# Reading an antibody interface on a DUF465 protein

The surface we are looking at is mostly helical, with leucine, isoleucine and valine side chains lying among acidic residues and arginines. It belongs to our target, a DUF465 domain-containing protein from Gammaproteobacteria, and the binder covering it is an antibody Fv.

Target: MSTAAAALNINPLFLRHDLMIELGRLDMVIEDARSRQQTPQNELVVQLETRRARINEALSRLPA

Starting design: VH: EVQLVQSGAEVKKPGSSVKVSCKASGYTLKAYYTSWVRQAPGQGLEWMGVILPLIFVINYAQKFQGRVTITADESTSTAYMELSSLRSEDTAVYYCARARRAFSLDFAYWGQGTLVTVSS VL: NFMLTQPHSVSESPGKTVTISCTRSSGSIGDDSVQWYQQRPGSAPTTVIYEDNKRPSGVPDRFSGSIDSSSNSASLTISGLKTEDEADYYCQSAPEYKIVVVFGGGTKLTVL

Predicted starting complex, target first:
Amino acid sequence: MSTAAAALNINPLFLRHDLMIELGRLDMVIEDARSRQQTPQNELVVQLETRRARINEALSRLPA
Amino acid sequence: EVQLVQSGAEVKKPGSSVKVSCKASGYTLKAYYTSWVRQAPGQGLEWMGVILPLIFVINYAQKFQGRVTITADESTSTAYMELSSLRSEDTAVYYCARARRAFSLDFAYWGQGTLVTVSS
Amino acid sequence: NFMLTQPHSVSESPGKTVTISCTRSSGSIGDDSVQWYQQRPGSAPTTVIYEDNKRPSGVPDRFSGSIDSSSNSASLTISGLKTEDEADYYCQSAPEYKIVVVFGGGTKLTVL
């Protein structure tokens, strides 16, 4: 059992749920921002995509 | 039970630095936003910055950019705020606060506050 | 970023109702959650309203929050005022995607 898995099992077991909810919210916000922008290069969109990538990485480290 | 316990009051000279600690218990520190908020005597609340270690988020209010450093040590479950180049107007009570949920930016839990006095 | 403007002070008699406003200077008040904090002298703030209109456990139902899109403001309403409600009240919001927190200037509530 990894240290990360043990910490998740000891504290509130909402982390995976919260990450999945935030990922869904980010997907919606990014899509909305892209549909409103005339240019695909937007500092806000880039920042949001970076955050999404970090959330996906955190999810990939959770035990199966 | 979630608790945030801060280090004791400090008296500092202008030009020095202060580092305030915030010991978290009852939850996994890295999974929640931890913010630092200060309040000068007779004044309102002033947000200084935030950390969310799990996804490498650190952000500072523009007013404090370049003078404030917020860190977290998961092995001791302790967050820190360091303010450098202190001036008399930095005299305030400094609070750490935790969000209600992961990814919310609210202040559901507060430390007891740390008075930092900057006097010549 | 935006500012949140509150009245500096409000007062009302015990048993009456008071409303404290929180007006957002730019962007829509409805875009980001609004919280309200109560702070008594010498104490850390405590939450009385989160996510616009929700009360934490232990906060009496005489505390309520609301949003008014037409005035671009949030309101904290305290009915059945008690002397213990005398405190400073702060609204707070965050443009969630910029990871920036904004507080209102605070309102001193006096219960006479």

Every complex here is a computer model, and every outcome is predicted from such models rather than measured. Numbering runs sequentially along each chain, not by an antibody scheme. We compare each mutant with the parent, meaning the best design so far.

## Heavy-chain p.Arg101Tyr and p.Phe103Glu

We begin in CDR-H3, where Arg101 forms a salt bridge with target Asp18, and Phe103 rests against target Asp18, Leu19, Glu22 and Ile55. The mutant ranks far worse, with no reliable pose. It probably suffers from losing the bridge and bringing a carboxylate near two acids.

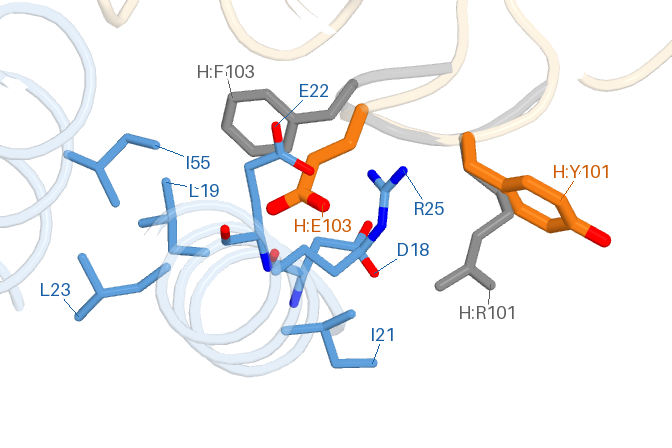
Heavy-chain p.Arg101Tyr and p.Phe103Glu overlaid on the parent's pose near target Asp18 and Glu22, with old side chains gray, new ones orange and target residues blue. Each close-up shows one of several predicted models, with close polar atoms joined by dashes; the discussion ignores those that don't recur across predictions.

## Heavy-chain p.Gly26His and light-chain p.Ile99Arg

Heavy-chain Gly26 has no lasting contact, while light-chain Ile99 leans on target Arg51. Computed binding goes down. The model cannot place this mutant confidently; repulsion between arginines is plausible, though either mutation could contribute.

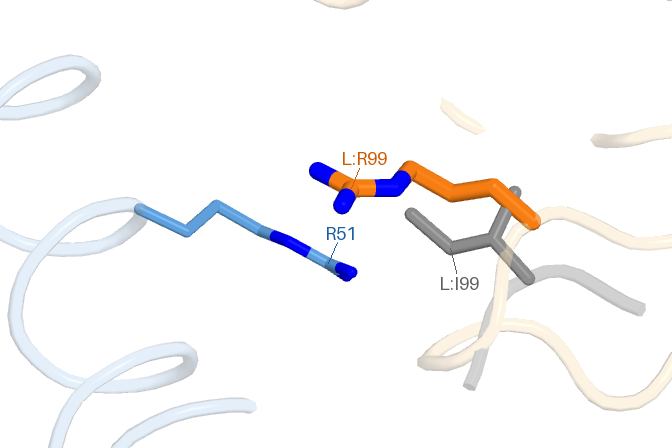
Light-chain p.Ile99Arg beside target Arg51.

## Heavy-chain p.Tyr27Gln and p.Phe103Tyr

Tyr27 makes no consistent contact, and Phe103 covers the patch around target Leu19. The pair underperforms in silico, and its pose is uncertain. Perhaps the added hydroxyl is hard to bury, or CDR-H1 misses its tyrosine.

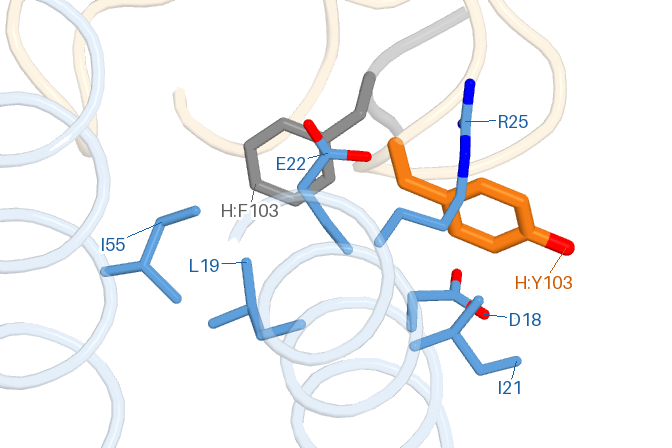
Heavy-chain p.Phe103Tyr with target Asp18, Leu19, Glu22 and Ile55.

## Heavy-chain p.Arg101Gly and p.Phe103Trp

Now the arginine paired with target Asp18 becomes glycine, and the ring against target Leu19 grows. This mutant comes out far behind in the prediction. No dependable pose emerges, but a lost bridge, a looser loop and crowding are all candidates.

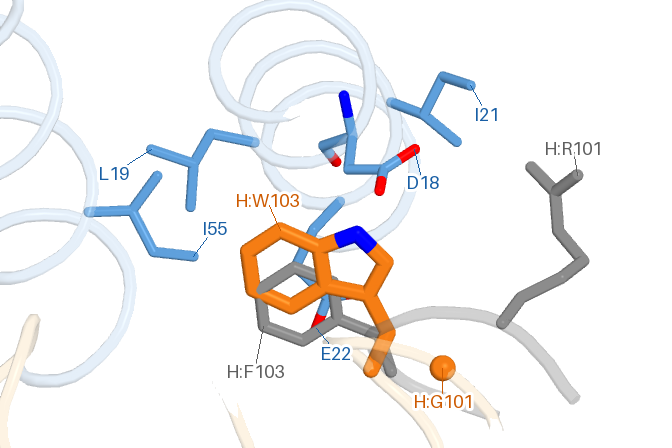
Heavy-chain p.Arg101Gly and p.Phe103Trp near target Asp18, Leu19 and Glu22.

## Light-chain p.Tyr97Ile

Over in CDR-L3, Tyr97 lies against target Val29 and Leu48, and its backbone hydrogen-bonds to target Arg51. With isoleucine, computed binding goes up. Those contacts survive, and packing against target Arg25 is added. A compact, branched side chain seems to fit this aliphatic patch better, and we carry it forward.

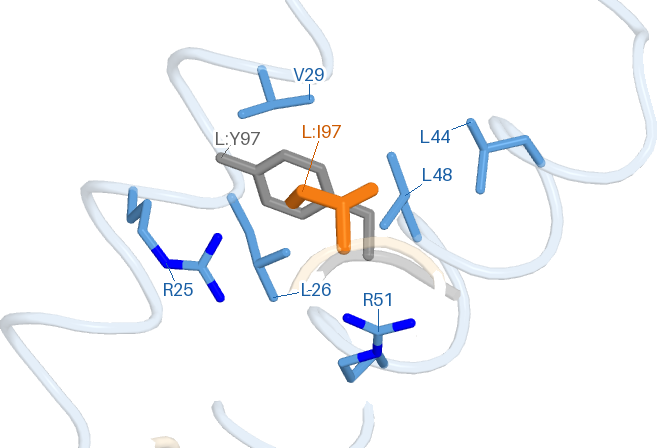
Light-chain p.Tyr97Ile among target Arg25, Val29, Leu48 and Arg51.

## Heavy-chain p.Ala31Asn and p.Phe56Arg

Ala31 grazes target Ile10. Phe56, in CDR-H2, lies along target Arg54 and makes a backbone hydrogen bond to it. The modelled interaction gets stronger, and both mutations join the parent.

Asn31 brushes target Leu15. Arg56 keeps both contacts with target Arg54, despite their like charges, and adds a salt bridge to target Glu57. Elsewhere, heavy-chain Arg101 regains the bridge to target Asp18 seen at the start, light-chain Glu96 again approaches target Glu22, and heavy-chain Thr28 loses hydrogen bonds to the backbone of target Leu8 and Asn9. The Glu57 bridge is a tempting explanation, but neither mutation is isolated.

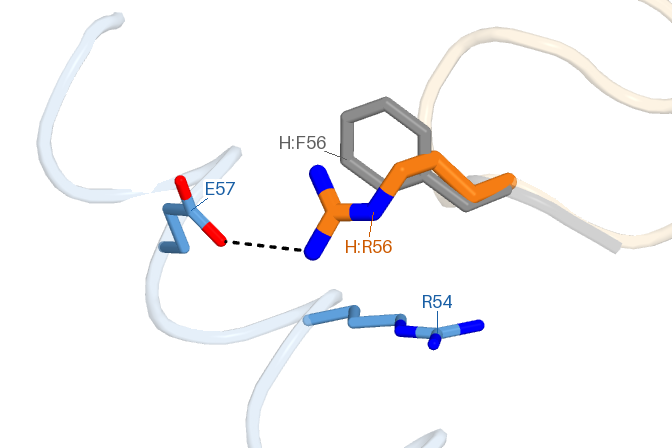
Heavy-chain p.Phe56Arg with target Arg54 and Glu57.

## Heavy-chain p.Ile55Leu and p.Arg101Ile

Heavy-chain Ile55 nestles against target Arg51, Arg54 and the target's own Ile55, while Arg101 pairs with target Asp18. Computed binding drops sharply, leaving no trustworthy pose. Isoleucine cannot form the salt bridge, and leucine's different branching may also fit poorly.

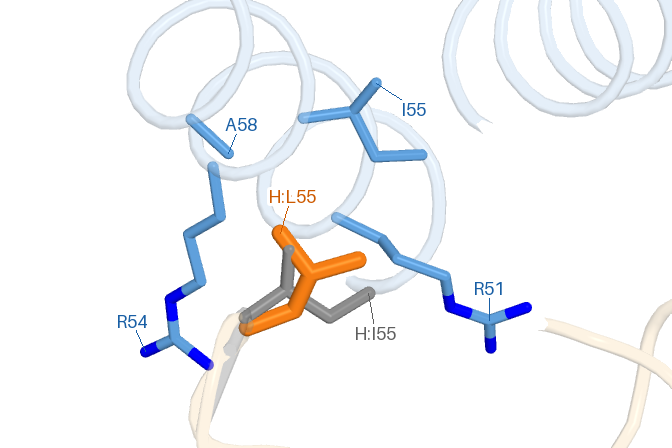
Heavy-chain p.Ile55Leu overlaid on the parent's pose near target Arg51, Arg54 and Ile55.

## Light-chain p.Glu96Ser

Glu96 forms a salt bridge with target Arg25 but also sits near the like charge of target Glu22. The mutant ranks about level, so the parent stays. Serine hydrogen-bonds to that arginine, and losing an attraction may roughly cancel losing a repulsion.

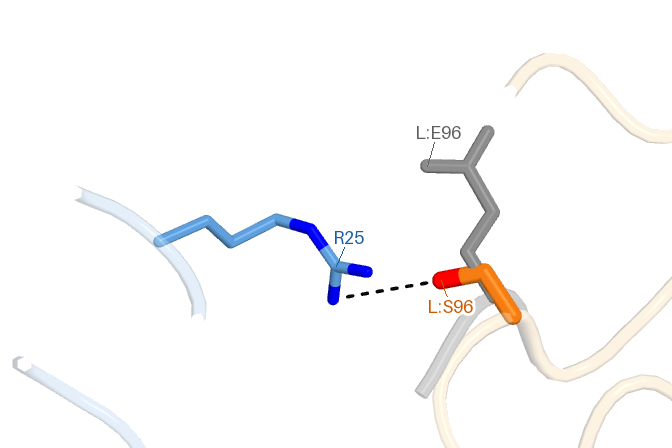
Light-chain p.Glu96Ser beside target Arg25.

## Heavy-chain p.Arg56Gln and p.Phe103Arg

Arg56 engages target Arg54 and Glu57, and Phe103 spans target Asp18, Leu19, Glu22 and Ile55. The modelled interaction gets weaker, and the pose shifts.

Gln56 gives up the Glu57 bridge and gains a hydrogen bond to target Arg54. Arg103 bridges to target Asp18 and touches Ile21, but leaves the ring's other partners. Heavy-chain Ala102 slips off target Asp18, while heavy-chain Asn31 and Leu54 settle against target Leu15 and Leu19, respectively. Apparently these new contacts do not repay what is lost.

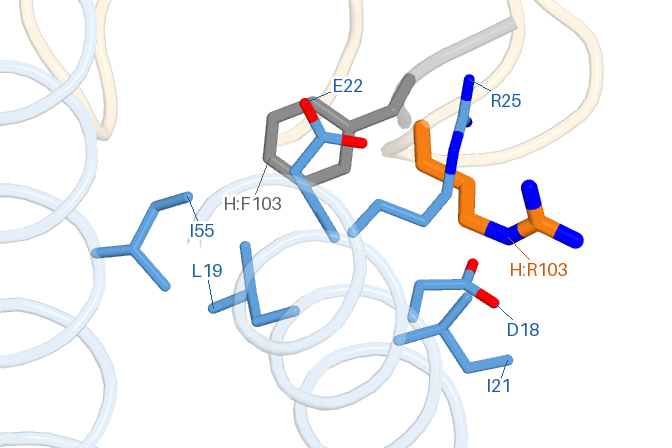
Heavy-chain p.Phe103Arg with target Asp18, Leu19, Ile21 and Glu22.

## Light-chain p.Asp31Ser

Asp31, in CDR-L1, has no persistent partner on the target. Computed binding is essentially unchanged. Serine finds no partner either, which probably explains the tie, and the parent stands.

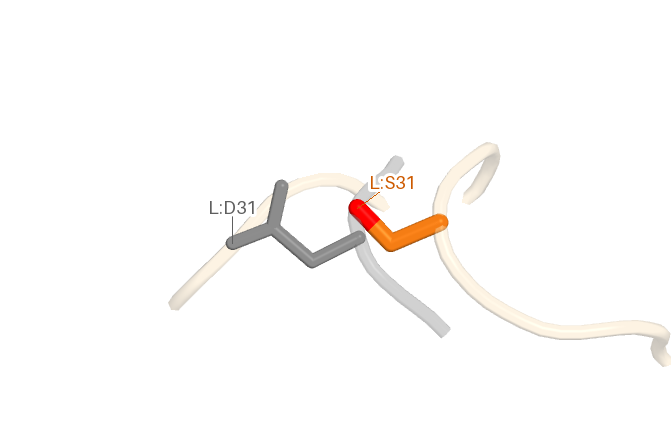
Light-chain p.Asp31Ser, with no target residue near enough to draw.

## Light-chain p.Ile97Ala

Ile97 presses against target Arg25, Val29 and Leu48. Trimmed to alanine, the design ranks worse. The backbone hydrogen bond to target Arg51 remains, and light-chain Glu96 adds another, but the packing disappears. That suggests this position needs nonpolar bulk as well as its backbone.

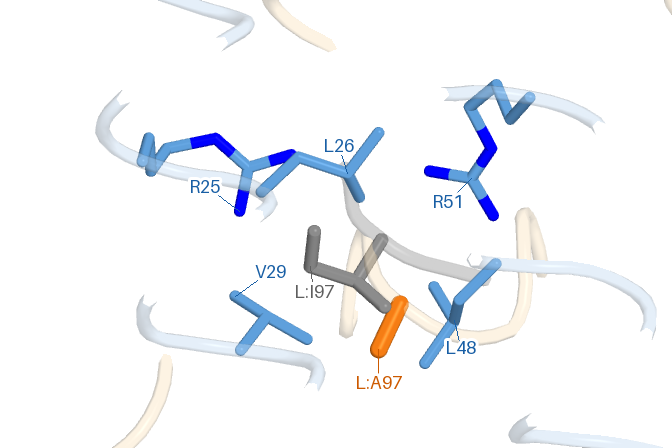
Light-chain p.Ile97Ala among target Arg25, Val29, Leu48 and Arg51.

## Light-chain p.Pro95Asp and p.Glu96Ser

Pro95 makes no regular contact, and Glu96 sits by target Glu22 and Arg25. Together these mutations outperform the parent in silico, and we keep both.

Ser96 hydrogen-bonds to target Arg25 through both side chain and backbone, and light-chain Ile97 now reaches target Leu44. Since serine alone is neutral, the change at 95 appears to matter, by itself or in combination. Asp95 has no steady contact, so replacing proline may let the loop settle differently.

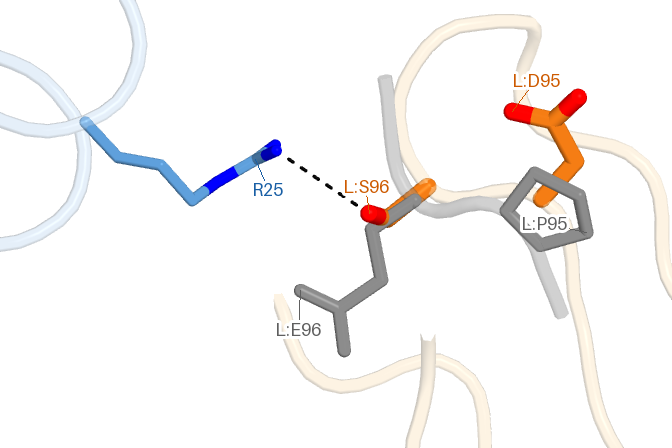
Light-chain p.Pro95Asp and p.Glu96Ser with target Arg25.

## Heavy-chain p.Gly26Trp and p.Tyr27Leu

Back in CDR-H1, Gly26 has no stable contact and Tyr27 just skims target Ile10. The prediction is about even, and neither mutation is kept. Trp26 meets target Ala4, Leu27 grazes target Ala7, and heavy-chain Asn31 rests on target Leu15. Such peripheral contacts seem to add little.

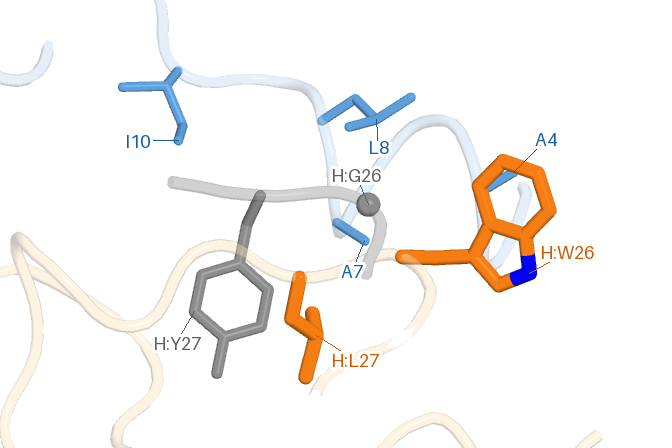
Heavy-chain p.Gly26Trp and p.Tyr27Leu near target Ala4, Ala7 and Ile10.

## Heavy-chain p.Arg56Gln

Here Arg56, which touches target Arg54 and bridges to Glu57, changes alone. Computed binding holds steady, and the parent keeps arginine. Glutamine loses the bridge but adds a hydrogen bond to target Arg54 and removes the like charge, plausibly an even trade. This points to p.Phe103Arg as the likelier cost in the earlier pair, although the parent has since changed.

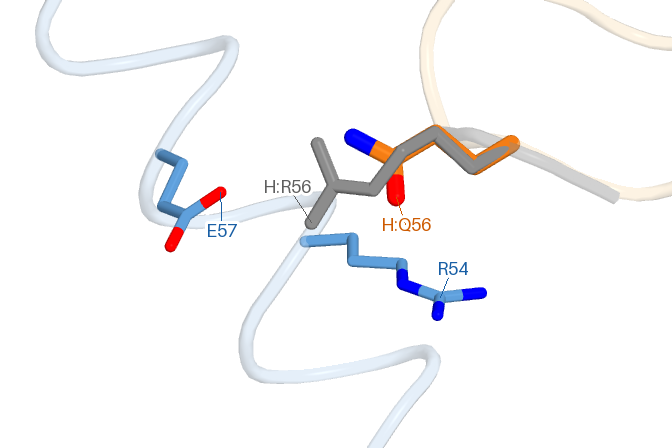
Heavy-chain p.Arg56Gln with target Arg54 and Glu57.

## Heavy-chain p.Gly26Leu and p.Ile55Tyr

Gly26 lacks a regular partner, whereas heavy-chain Ile55 fits against target Arg51, Arg54 and Ile55. The mutant underperforms by a wide margin in silico and has no convincing pose. Position 26 accepts tryptophan in another mutant, so crowding by tyrosine is the stronger suspect.

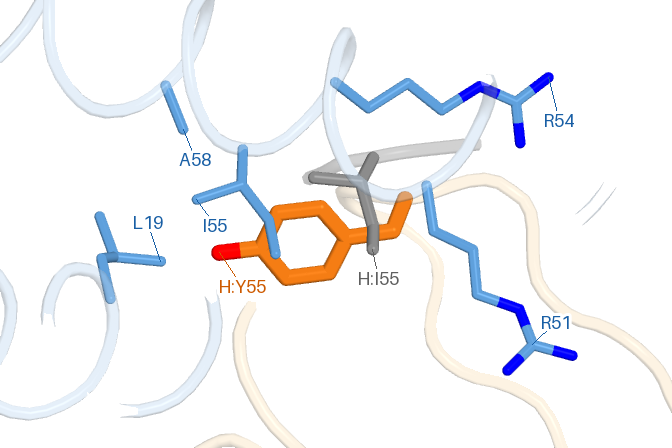
Heavy-chain p.Ile55Tyr near target Arg51, Arg54 and Ile55.

## Heavy-chain p.Ile55Trp and p.Phe103Glu

Both original side chains touch target Ile55, one from CDR-H2 and one from CDR-H3. The modelled interaction gets much weaker, and the pose is unresolved. Extra bulk at one position and negative charge at the other could each disrupt this shared patch.

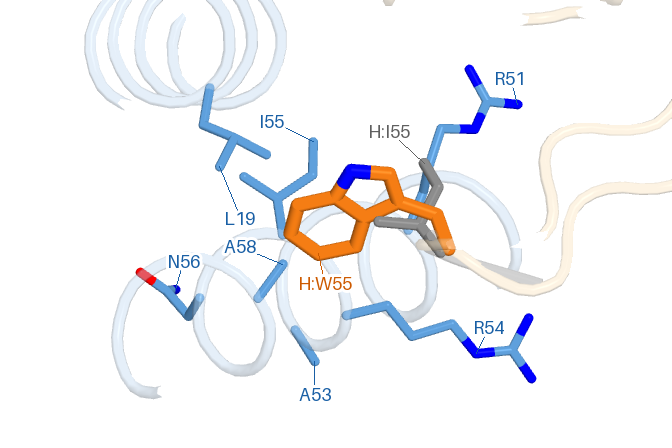
Heavy-chain p.Ile55Trp overlaid on the parent's pose near target Arg51, Arg54 and Ile55.

## Heavy-chain p.Tyr27Ser

Tyr27 has only a glancing contact with target Ile10. The mutant ranks alongside the parent, which stays. Serine makes no lasting contact, while heavy-chain Asn31 settles on target Leu15. The ring appears dispensable here.

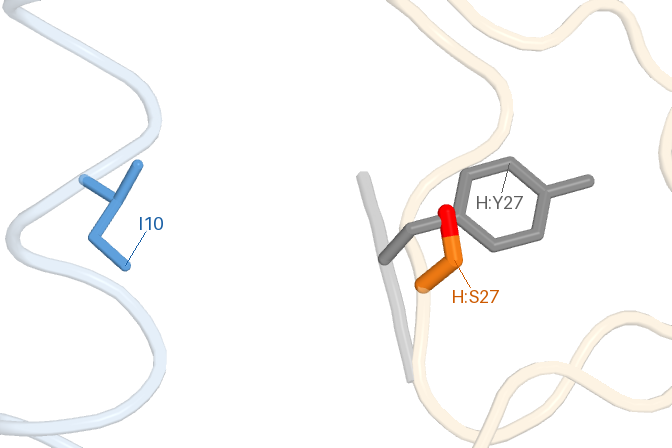
Heavy-chain p.Tyr27Ser with target Ile10.

## Heavy-chain p.Leu54Tyr and light-chain p.Ile99Trp

Heavy-chain Leu54 sits on target Ala58, and light-chain Ile99 on target Arg51. The pair comes out far behind in the prediction. Without a reliable pose, contacts cannot explain why, though either aromatic ring may be too large.

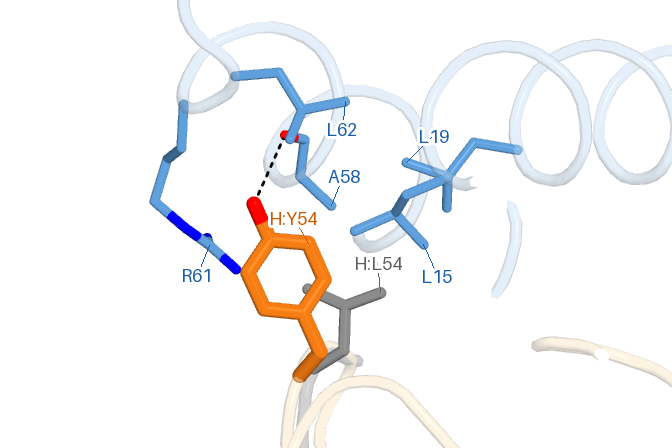
Heavy-chain p.Leu54Tyr near target Leu19, Ala58, Arg61 and Leu62.

## The resulting design and what the predictions favor

The best design carries heavy-chain p.Ala31Asn and p.Phe56Arg with light-chain p.Pro95Asp, p.Glu96Ser and p.Tyr97Ile. It ranks far better than the start, and its interface is predicted with moderate confidence.

Final design: VH: EVQLVQSGAEVKKPGSSVKVSCKASGYTLKNYYTSWVRQAPGQGLEWMGVILPLIRVINYAQKFQGRVTITADESTSTAYMELSSLRSEDTAVYYCARARRAFSLDFAYWGQGTLVTVSS VL: NFMLTQPHSVSESPGKTVTISCTRSSGSIGDDSVQWYQQRPGSAPTTVIYEDNKRPSGVPDRFSGSIDSSSNSASLTISGLKTEDEADYYCQSADSIKIVVVFGGGTKLTVL

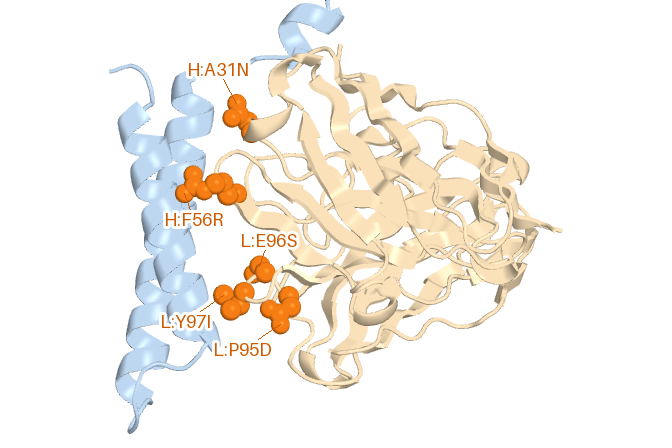
The whole final complex, with the target pale blue, the binder pale orange and side chains that differ from the start as orange spheres.

So what does this target want? The predictions favor closely fitted nonpolar side chains: heavy-chain Phe103 and Ile55 converging on target Ile55, heavy-chain Leu54 on target Ala58, and light-chain Ile99 on target Arg51. They also favor keeping heavy-chain Arg101 opposite target Asp18. All of this rests on paired mutations, so individual shares remain uncertain.

The cleanest evidence is at light-chain 97, facing target Val29 and Leu48, where isoleucine ranks above both tyrosine and alanine. Next door, Ser96 is favored together with Asp95. Heavy-chain 56 accepts a long polar side chain, either arginine or glutamine, against target Arg54.

Expect little from changing heavy-chain 26 and 27 or light-chain 31. Above all, the predictions argue against charge at heavy-chain 103, against giving up heavy-chain Arg101, and against large aromatic rings where leucine or isoleucine already fits.